Substitutions in an antibody Fv against an ArsR-type helix-turn-helix protein

The surface covered by the starting antibody was a patchwork of helices, loops and strands, with acidic and basic side chains interspersed among a few hydrophobic ones, and it extended to the C-terminal tail. It belonged to an HTH arsR-type domain-containing protein from Actinomycetes, of which the sequence shown may be a single domain. All structures and effects on binding described here came from computer prediction, and none was measured at the bench.

Target sequence: MQFQSPEEYKVEVFRALGDPIRLDIMSRMIHSEEVACTDLERILPVSKSTISYHIKVLSGAGLVHVRKEGRNYFYRARRDIIDEHLPGLQDLIDAPR

Starting Fv: VH: EVQLVQSGAEVKKPGESLKISCKGSGYDFTDYFTHWVRQAPGQRLEWMGSINTDTGKPAYNQKFKDRFVFSLDTSVSTAYLQISSLKAEDTAVYYCARLQSISKSYWGQGTTVTVSS VL: DIQMTQSPSSVSASVGDRVTITCSASQGVRRYVNWYQQKPGKAPKLLIYHANFLQSGVPSRFSGSGSGTDFTLTISSLQPEDFATYYCQYPYYGSWTFGGGTKLEIK

Co-folded model of the target and the binder:
């Protein structure tokens, strides 16, 4: 992951998380190792194309990794990026309270 | 077909060491953490910790940060649990597990460890 | 640290009965509780994920509900193959916390 500056990266992260659907997606990933697109289709009240759009925004901010297996898409939080550059973001998103 | 196959049952004496293996097949081994779970006879499932199979970095439940070591051999898609200075309390079934998605989990068959004089 | 407390620790019930098992979290966990079934000598099997979604192949007599701190697993009409121990689980950022288990026995 290549970032121009820590401040520029934080801005991109806040932009990517500034949506209730993307926060829900990230919360699901925090509470799983990996999330299938089909799981999100079952859980979220939005189309597959809308899910793909939101994943693209999160991936563009370096928060999500996308894996394709045949016709199926799988998503996971970039815990490596979060732990190194955004420590504690998982708690901000959805810690137990 | 995703499978996790564990090494066989162990009978040991206190003070000895052992190493349990968990071989993953049917998936890219380094794409998924391997988790370790203990279950003493008649007791609850206890999460012991996990290992990042890409980096080799372990994360331990605080209860298991002494005498328990997770390791890997990625060339044979295998995770290991090493237990040193065995105690009678270590008598349990030890499971390895991984998840693919929130709706799927995969578990090894378990390795029964008996520690007795 | 999150604690998951199950009750009852054991249930004795007859085939056809409705059985309810509860799980309480020490802090709010929204809906992120999974339920596992474990038969003697076998690895646990995922039944329900994120409170109320049934795993593929799980019979519809199993259902889950709850959010926040209080969660239930319900078997609407108990079958002989349902005798097992049931565990709730809270997964968070790669860590797992299991409840104490509920052993379901035939009466």
């Amino acid at each position: 992951m290549q970032f121009q500056s820590p401040e520029e990266y934080k801005v991109e992260v806040f932009r990517a998380l500034g949506d209730p659907i993307r926060l829900d997606i990230m919360s699901r990933m925090i509470h799983s190792e990996e999330v299938a697109c089909t799981d999100l289709e079952r859980i979220l009240p939005v189309s597959k194309s809308t899910i793909s759009y939101h994943i693209k925004v999160l991936s563009g901010a370096g928060l999500v990794h996308v894996r394709k297996e045949g016709r199926n898409y799988f998503y996971r939080a970039r815990r490596d990026i979060i732990d190194e550059h955004l420590p504690g973001l998982q708690d901000l998103i959805d810690a137990p309270r | 077909e995703v499978q996790l196959v564990q090494s066989g049952a162990e009978v040991k004496k206190p003070g000895e060491s052992l190493k349990i293996s968990c071989k993953g097949s049917g998936y890219d081994f380094t794409d998924y953490f391997t988790h370790w779970v203990r279950q003493a006879p008649g007791q609850r499932l206890e999460w012991m910790g996990s290992i990042n199979t890409d980096t080799g970095k372990p994360a331990y439940n605080q209860k298991f940060k002494d005498r328990f070591v997770f390791s890997l051999d990625t060339s044979v898609s295998t995770a290991y649990l090493q237990i040193s200075s065995l105690k009678a309390e270590d008598t349990a079934v030890y499971y390895c597990a991984r998840l693919q998605s929130i709706s799927k989990s995969y578990w090894g068959q378990g390795t029964t460890v008996t520690v007795s004089s | 640290d999150i604690q998951m407390t199950q009750s009852p620790s054991s249930v004795s019930a007859s085939v056809g009965d409705r059985v309810t098992i509860t799980c309480s979290a020490s802090q709010g966990v929204r809906r992120y509780v999974n339920w596992y079934q474990q038969k003697p000598g076998k690895a646990p099997k995922l039944l329900i994920y994120h409170a109320n979604f049934l795993q593929s192949g799980v019979p519809s007599r199993f259902s889950g509900s709850g959010s926040g701190t209080d969660f239930t697993l319900t078997i609407s009409s108990l079958q002989p193959e349902d005798f097992a121990t049931y565990y709730c689980q809270y997964p968070y950022y790669g860590s797992w916390t299991f409840g104490g288990g509920t052993k379901l026995e035939i009466k």

H: and L: mark the antibody's heavy and light chains, and residues without a prefix belong to the target. Numbering is sequential along each chain and follows no antibody scheme. Each variant was built on, and compared with, the baseline, meaning the best design up to that point.

Variant 1. H:S103Y with L:Y32N greatly underperformed the starting design in silico. H:Ser103 in CDR-H3 had hydrogen-bonded to Asp39, while L:Tyr32 in CDR-L1 had hydrogen-bonded to Ser27 and lain against Arg28 and His31. The variant could not be placed reliably on the target. Crowding beside Asp39 or loss of the light-chain ring could have been responsible.

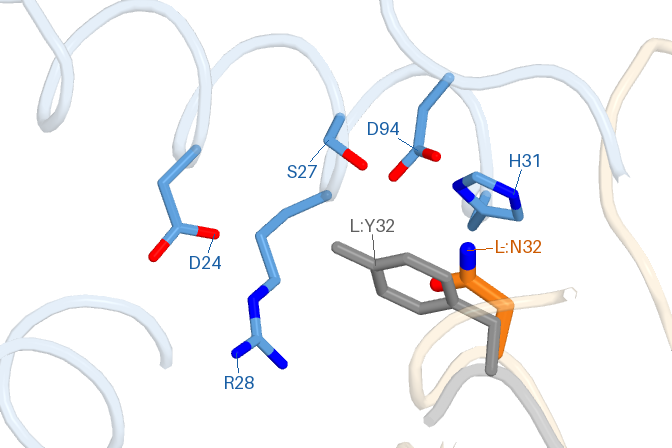
L:Y32N overlaid on the earlier design's pose near Ser27, Arg28 and His31, with the old side chain gray, the new one orange and target residues blue. The close-ups each come from a single predicted structure, whose polar contacts are dashed; only those that persist from model to model count as bonds in the text.

Variant 2. L:G28W with L:F53H left computed binding about level. L:Trp28 kept the glycine's backbone hydrogen bond to Arg97 and added side-chain contact there, whereas L:His53 in CDR-L2 largely gave up the phenylalanine's contact with Ile43. A gain and a loss may have cancelled, or neither mattered much. The starting design remained the baseline.

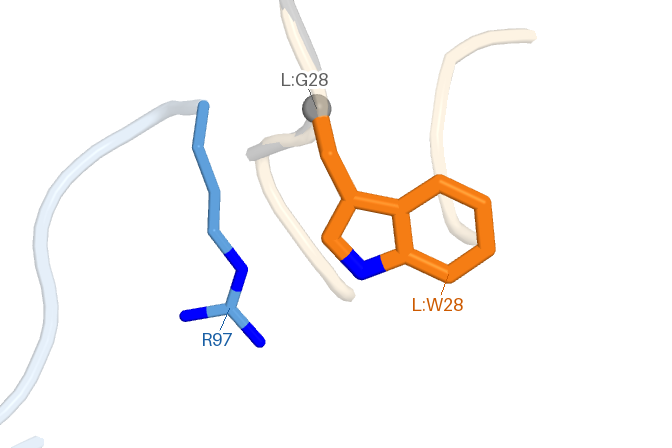
L:G28W beside target Arg97.

Variant 3. For H:D31I with L:Y32T, the predicted effect was strongly negative, and no dependable binding mode emerged. H:Asp31 in CDR-H1 had bonded to Arg76 through its backbone, which isoleucine could in principle also do. Suspicion therefore fell more on the second substitution, since threonine cannot span Ser27, Arg28 and His31 as a tyrosine can.

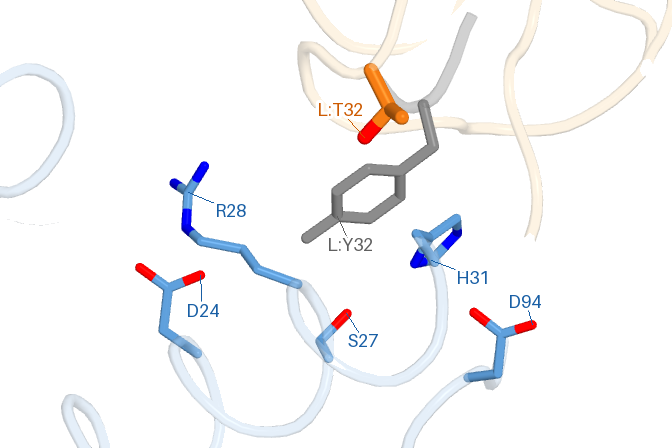
L:Y32T with target Asp24, Ser27, Arg28, His31 and Asp94.

Variant 4. H:D31R with H:L99I outperformed the baseline in silico. H:Arg31 preserved the backbone bond to Arg76 and lay against Arg67, while H:Ile99 in CDR-H3 settled onto Glu33, which leucine had only grazed. Arginines can stack despite their like charges, so the added contact may have outweighed both that repulsion and H:Tyr32's loss of Glu34. Both substitutions were carried forward.

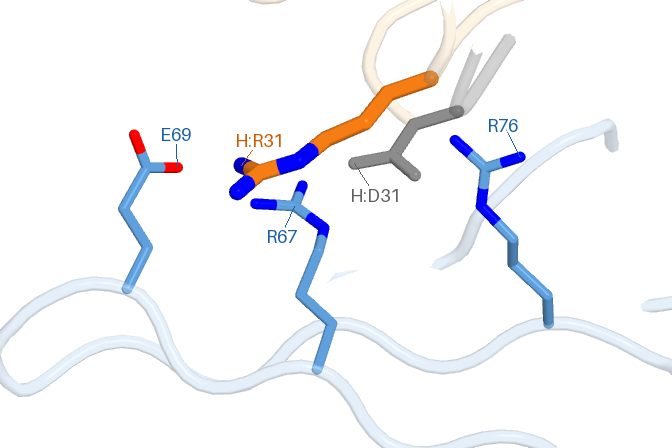
H:D31R among target Arg67, Glu69 and Arg76.

Variant 5. With H:Y32V and L:Y93N, computed binding went down sharply. H:Val32 made no lasting contact where the tyrosine had hydrogen-bonded to Arg67. In CDR-L3, L:Asn93 kept the backbone bond to Ile30 and found a hydrogen bond to Arg79, but lost the ring's contacts with Ile30, Arg79, Asp83 and Gln90. The shorter side chains apparently left too much surface uncovered.

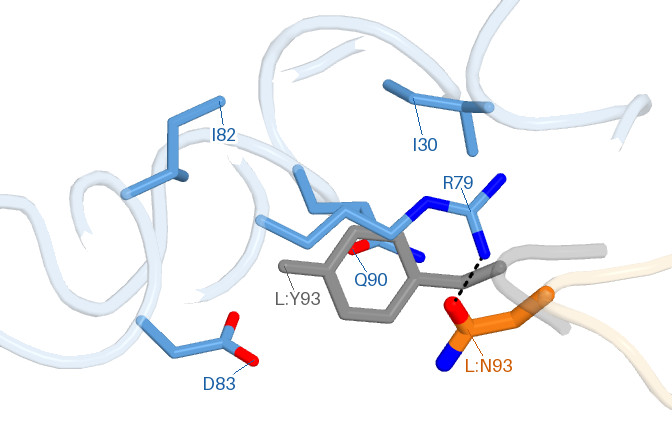
L:Y93N near target Ile30, Arg79, Asp83 and Gln90.

Variant 6. H:R31D with L:Y92T ranked worse than the baseline. Restoring aspartate removed the contact with Arg67, although H:Tyr32 regained Glu34. L:Tyr92 had covered Ile30, His31, Gln90, Ala95 and Pro96 and hydrogen-bonded to Asp91, whereas threonine merely brushed Ile30 and His31. Either change could have caused the decline, as both gave up contact.

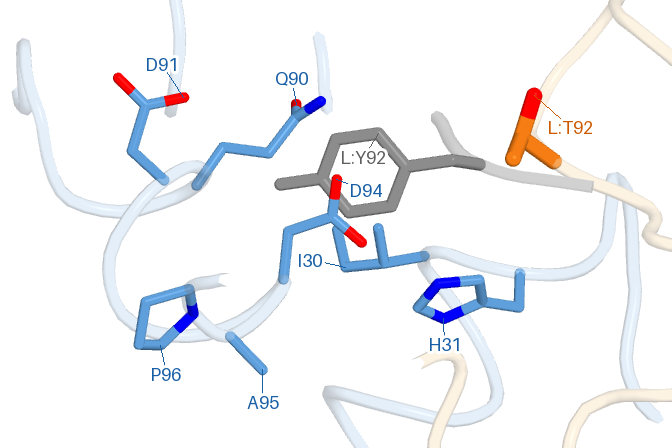
L:Y92T with target Ile30, His31, Gln90, Asp91 and Pro96.

Variant 7. H:H35R with H:S101R was predicted to diminish binding severely. H:His35 had sat at the fringe of Glu33, and H:Ser101 had hydrogen-bonded to Asp39. Arginines might seem natural partners for these acids, yet the modelled complex had no trustworthy arrangement. Complementary charge helps only if the side chain fits, and here one or both may have been too long.

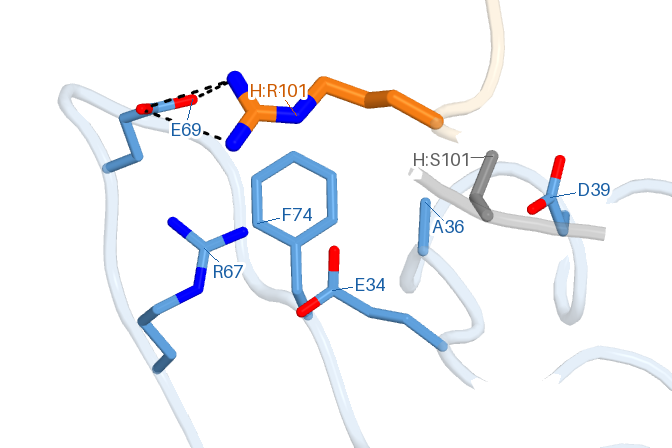
H:S101R near target Glu34, Ala36, Asp39 and Phe74.

Variant 8. L:Y92V with L:Y93W underperformed by a wide margin in silico. L:Val92 still touched His31 and Gln90 but lacked the tyrosine's hydrogen bonds. L:Trp93 reached Ala77 and Ile82 and bonded to Gln90, while giving up Asp83. Farther away, H:Phe33 and H:Ile102 lost backbone bonds to Glu33 and Glu34, suggesting that remodelling CDR-L3 had disturbed the heavy chain's seating.

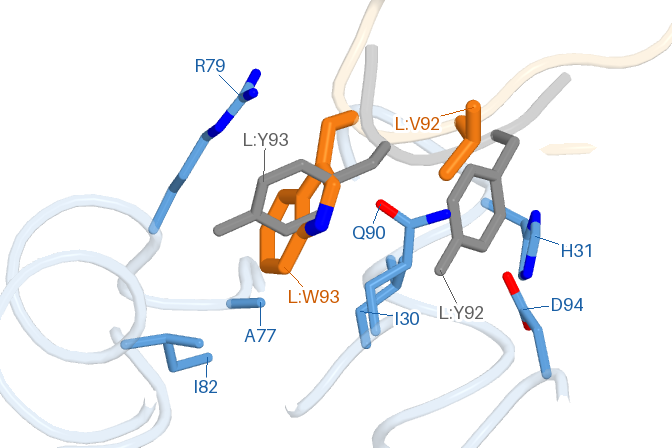
L:Y93W and L:Y92V among target Ile30, His31, Arg79, Ile82 and Gln90.

Variant 9. L:L54Y with L:Y93N ranked far worse, and its position on the target was uncertain. L:Leu54 in CDR-L2 had offered a backbone hydrogen bond to Arg42, and L:Tyr93 had bridged Ile30 and the region around Arg79. Asparagine at L:93 had now appeared in two poor variants, which hinted that the ring mattered, although neither tested it alone.

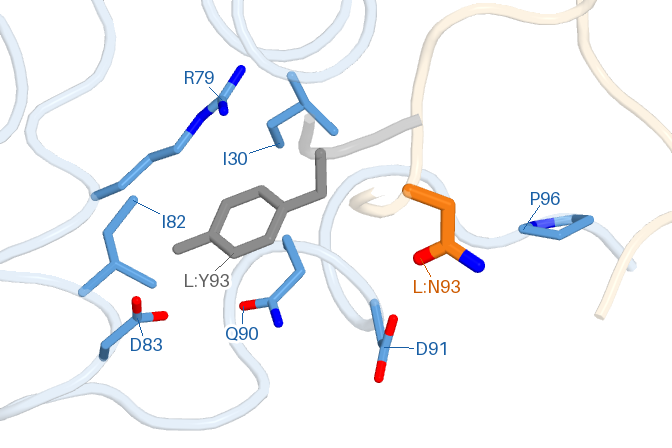
L:Y93N superimposed on the earlier design's pose, near target Ile30, Arg79, Asp83 and Gln90.

Variant 10. L:H50E with L:Y92K was predicted to boost binding. In CDR-L2, L:Glu50 turned the histidine's hydrogen bond to Arg28 into a salt bridge and also touched Ile43. L:Lys92 retained only His31 from the tyrosine's broad footprint, while H:Tyr32 recovered Glu34 and H:Ser101 bonded to the Ala36 backbone. Charge pairing with Arg28 was a plausible source of the gain, and the tyrosine at L:92 was evidently replaceable in this setting. This variant became the baseline.

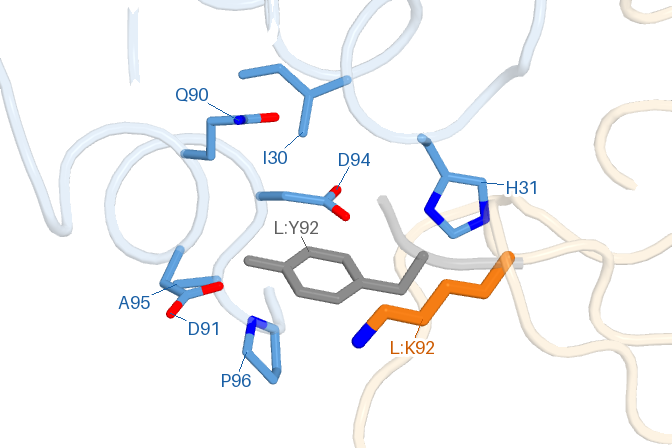
L:Y92K with target Ile30, His31, Asp91, Asp94 and Pro96.

Variant 11. The predicted effect of L:E50H with L:F53L was heavily negative, with no convincing placement of the antibody. The first substitution removed the glutamate paired with Arg28, and the second took away a ring resting on Arg42 and Ile43. Earlier designs had docked well with L:His50, so the glutamate may have become more important once L:Tyr92 was gone, or the leucine may have compounded its loss.

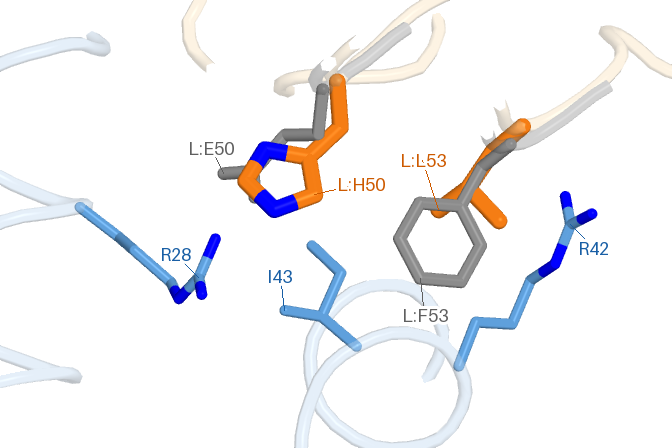
L:E50H and L:F53L facing target Arg28, Arg42 and Ile43.

Variant 12. Computed binding fell steeply with H:R31S and H:S103E. H:Ser31 kept the backbone bond to Arg76 but no longer reached Arg67. H:Glu103 formed a salt bridge with Arg42, yet put a negative charge beside Asp39, to which the serine had hydrogen-bonded. H:Ser101 also lost its bonds to Ala36 and Asp39. The new ion pair probably could not repay the disruption of this network.

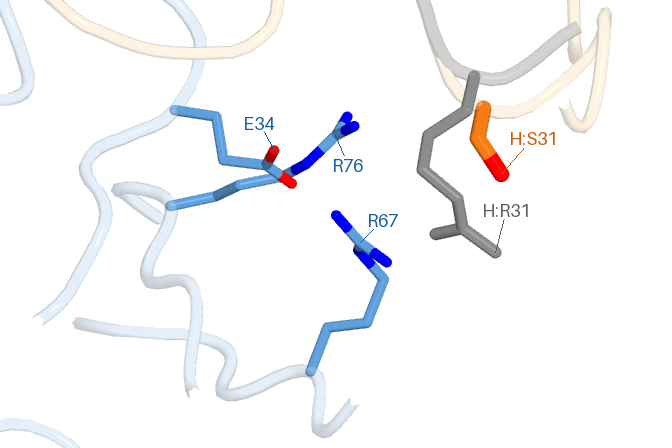
H:R31S near target Glu34, Arg67 and Arg76.

Variant 13. L:R30F with L:Y90W ranked better than the baseline. L:Arg30 in CDR-L1 had bonded to the backbone of Ile93 and Ala95 and lain against Arg97. Phenylalanine kept the Arg97 contact, added a backbone bond to it and removed a positive charge from its vicinity. L:Trp90 in CDR-L3 rested on His31 as tyrosine had, and L:Lys92 gained a salt bridge with Asp94. A better fit to the tail may explain the result, though the larger ring could also have contributed. Both substitutions were retained.

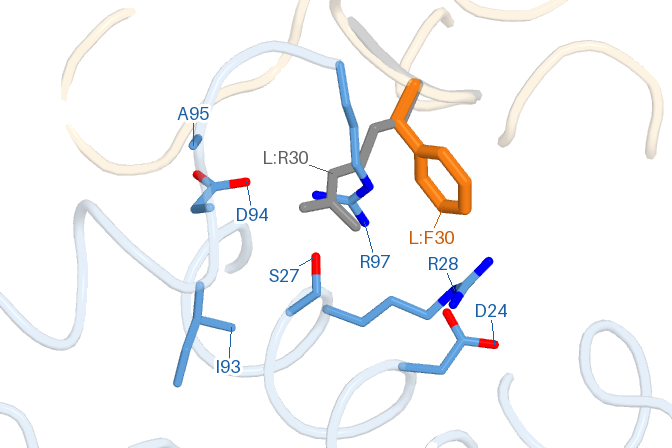
L:R30F with target Ile93, Asp94, Ala95 and Arg97.

Variant 14. H:S101H with L:F30E was predicted to diminish binding greatly. H:His101 kept a hydrogen bond to Asp39 and spread over Glu34, Val35, Ala36 and Phe74, but lost the serine's bond to the Ala36 backbone, and neighboring H:Ile102 lost Arg28. L:Glu30 let go of Arg97 despite their opposite charges, as did L:Gly28. The histidine's extra contacts seemingly did not offset a displaced CDR-H3 and a released tail.

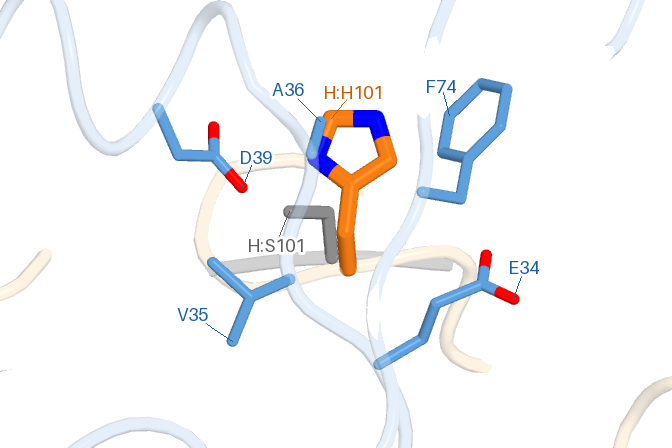
H:S101H among target Glu34, Val35, Ala36, Asp39 and Phe74.

Variant 15. H:I102Q with L:F53Y substantially underperformed in silico and yielded no credible complex. H:Ile102 had nestled among Arg28, Val35, Asp39 and Ile43, and L:Phe53 had covered Arg42 and Ile43. Both substitutions brought polar groups to the greasy patch around Ile43, where shedding water may have cost more than any new bonds could return.

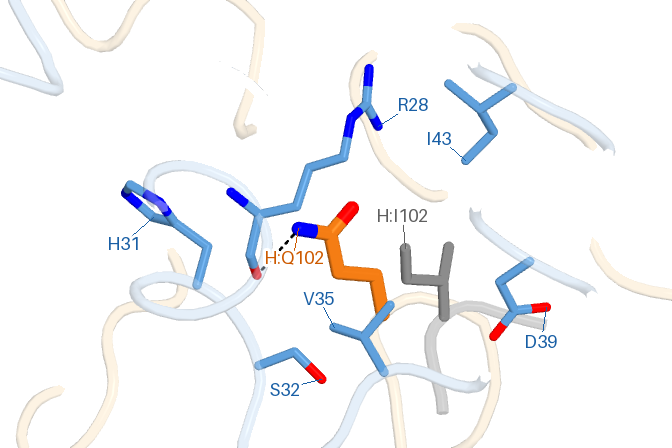
H:I102Q with target Arg28, Val35, Asp39 and Ile43.

Variant 16. H:F33G with H:I102Q ranked much worse, again without a well-defined complex. Glycine removed the CDR-H1 ring that had lain on Glu33 and probably loosened the backbone bonded to it. The recurrence of glutamine in a poor variant supported a hydrophobic preference at H:102, but its separate cost remained unknown.

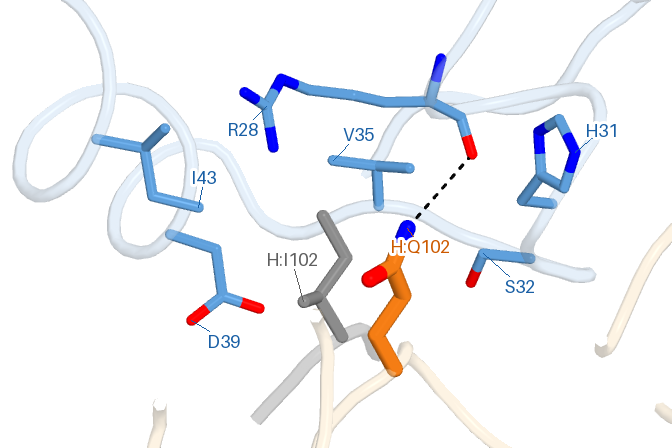
H:I102Q near target Arg28, His31, Ser32, Val35, Asp39 and Ile43.

Variant 17. With H:Y32W and L:E50H, computed binding dropped far below the baseline, and the docking was too uncertain to show new contacts. Tryptophan lacks the hydroxyl of H:Tyr32, which had hydrogen-bonded to Glu34 and Arg67, and histidine again removed the acidic partner of Arg28. The loss of either polar anchor might have sufficed.

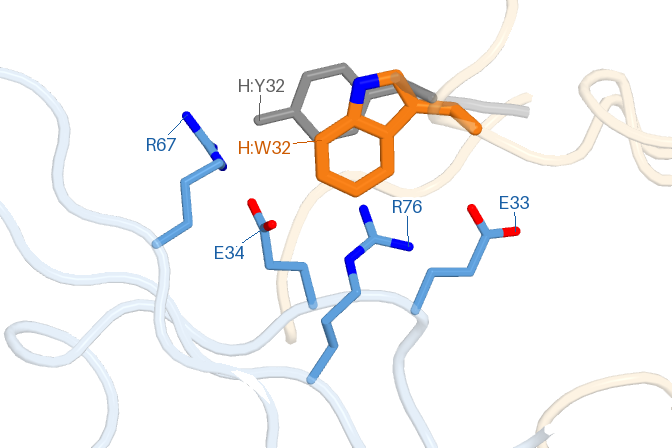
H:Y32W among target Glu33, Glu34, Arg67 and Arg76.

Variant 18. L:F30P with L:Y32T had a large negative predicted effect. L:Pro30, which has no backbone NH to donate, lost the bond to Arg97 and touched His31 and Asp94 instead. L:Thr32 kept His31 but reached neither Ser27 nor Arg28. With L:Gly28 also parting from Arg97, CDR-L1 appeared to have lost its hold on both helix and tail.

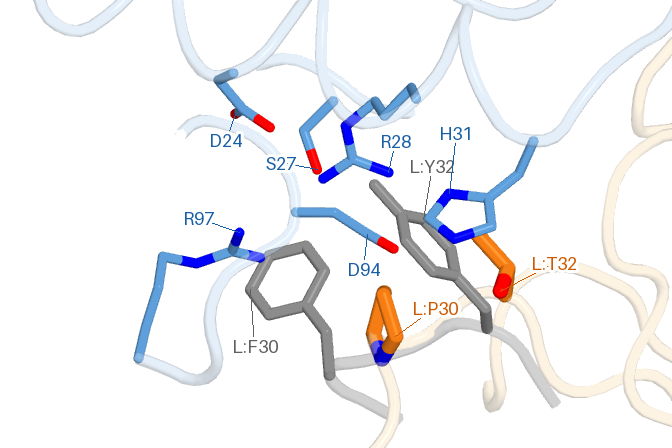
L:Y32T and L:F30P with target Ser27, Arg28, His31, Asp94 and Arg97.

The best design overall was variant 13, carrying H:D31R, H:L99I, L:R30F, L:H50E, L:Y90W and L:Y92K. It ranked far better than the starting antibody, and its interface was predicted with confidence.

Final Fv: VH: EVQLVQSGAEVKKPGESLKISCKGSGYDFTRYFTHWVRQAPGQRLEWMGSINTDTGKPAYNQKFKDRFVFSLDTSVSTAYLQISSLKAEDTAVYYCARIQSISKSYWGQGTTVTVSS VL: DIQMTQSPSSVSASVGDRVTITCSASQGVFRYVNWYQQKPGKAPKLLIYEANFLQSGVPSRFSGSGSGTDFTLTISSLQPEDFATYYCQWPKYGSWTFGGGTKLEIK

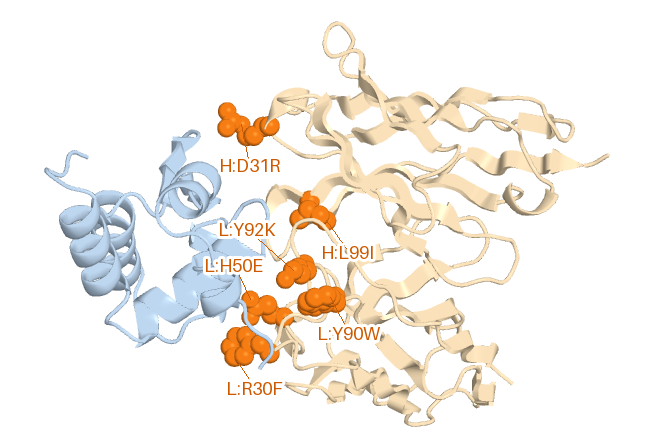
The final complex, with the target pale blue, the antibody pale orange and the side chains that differ from the start as orange spheres.

Because substitutions always came in pairs, what this target wanted at any single position remained an inference. Around Asp39, the predictions favored small hydrogen-bonding serines at H:101 and H:103, flanking a hydrophobic H:Ile102 on Val35 and Ile43. Around Arg28 and His31, they favored an acid at L:50 and aromatic rings at L:32 and L:90, with L:Phe53 covering Arg42 and Ile43 nearby. Toward the tail, the preferred combination was L:Phe30 against Arg97, backbone bonds from L:28 and L:30, and L:Lys92 paired with Asp94. The remaining edges were held by H:Tyr32 between Glu34 and Arg67, H:Phe33 and H:Ile99 at Glu33, the long H:Arg31 against Arg67, and L:Tyr93 near Arg79.

The predictions disfavored bulky or charged replacements for the CDR-H3 serines, a polar side chain at H:102, reversion of L:Glu50, proline or glutamate at L:30, and replacement of the tyrosines at H:32, L:32 and L:93. A new salt bridge or a larger footprint was not enough when neighboring hydrogen bonds were lost along the way.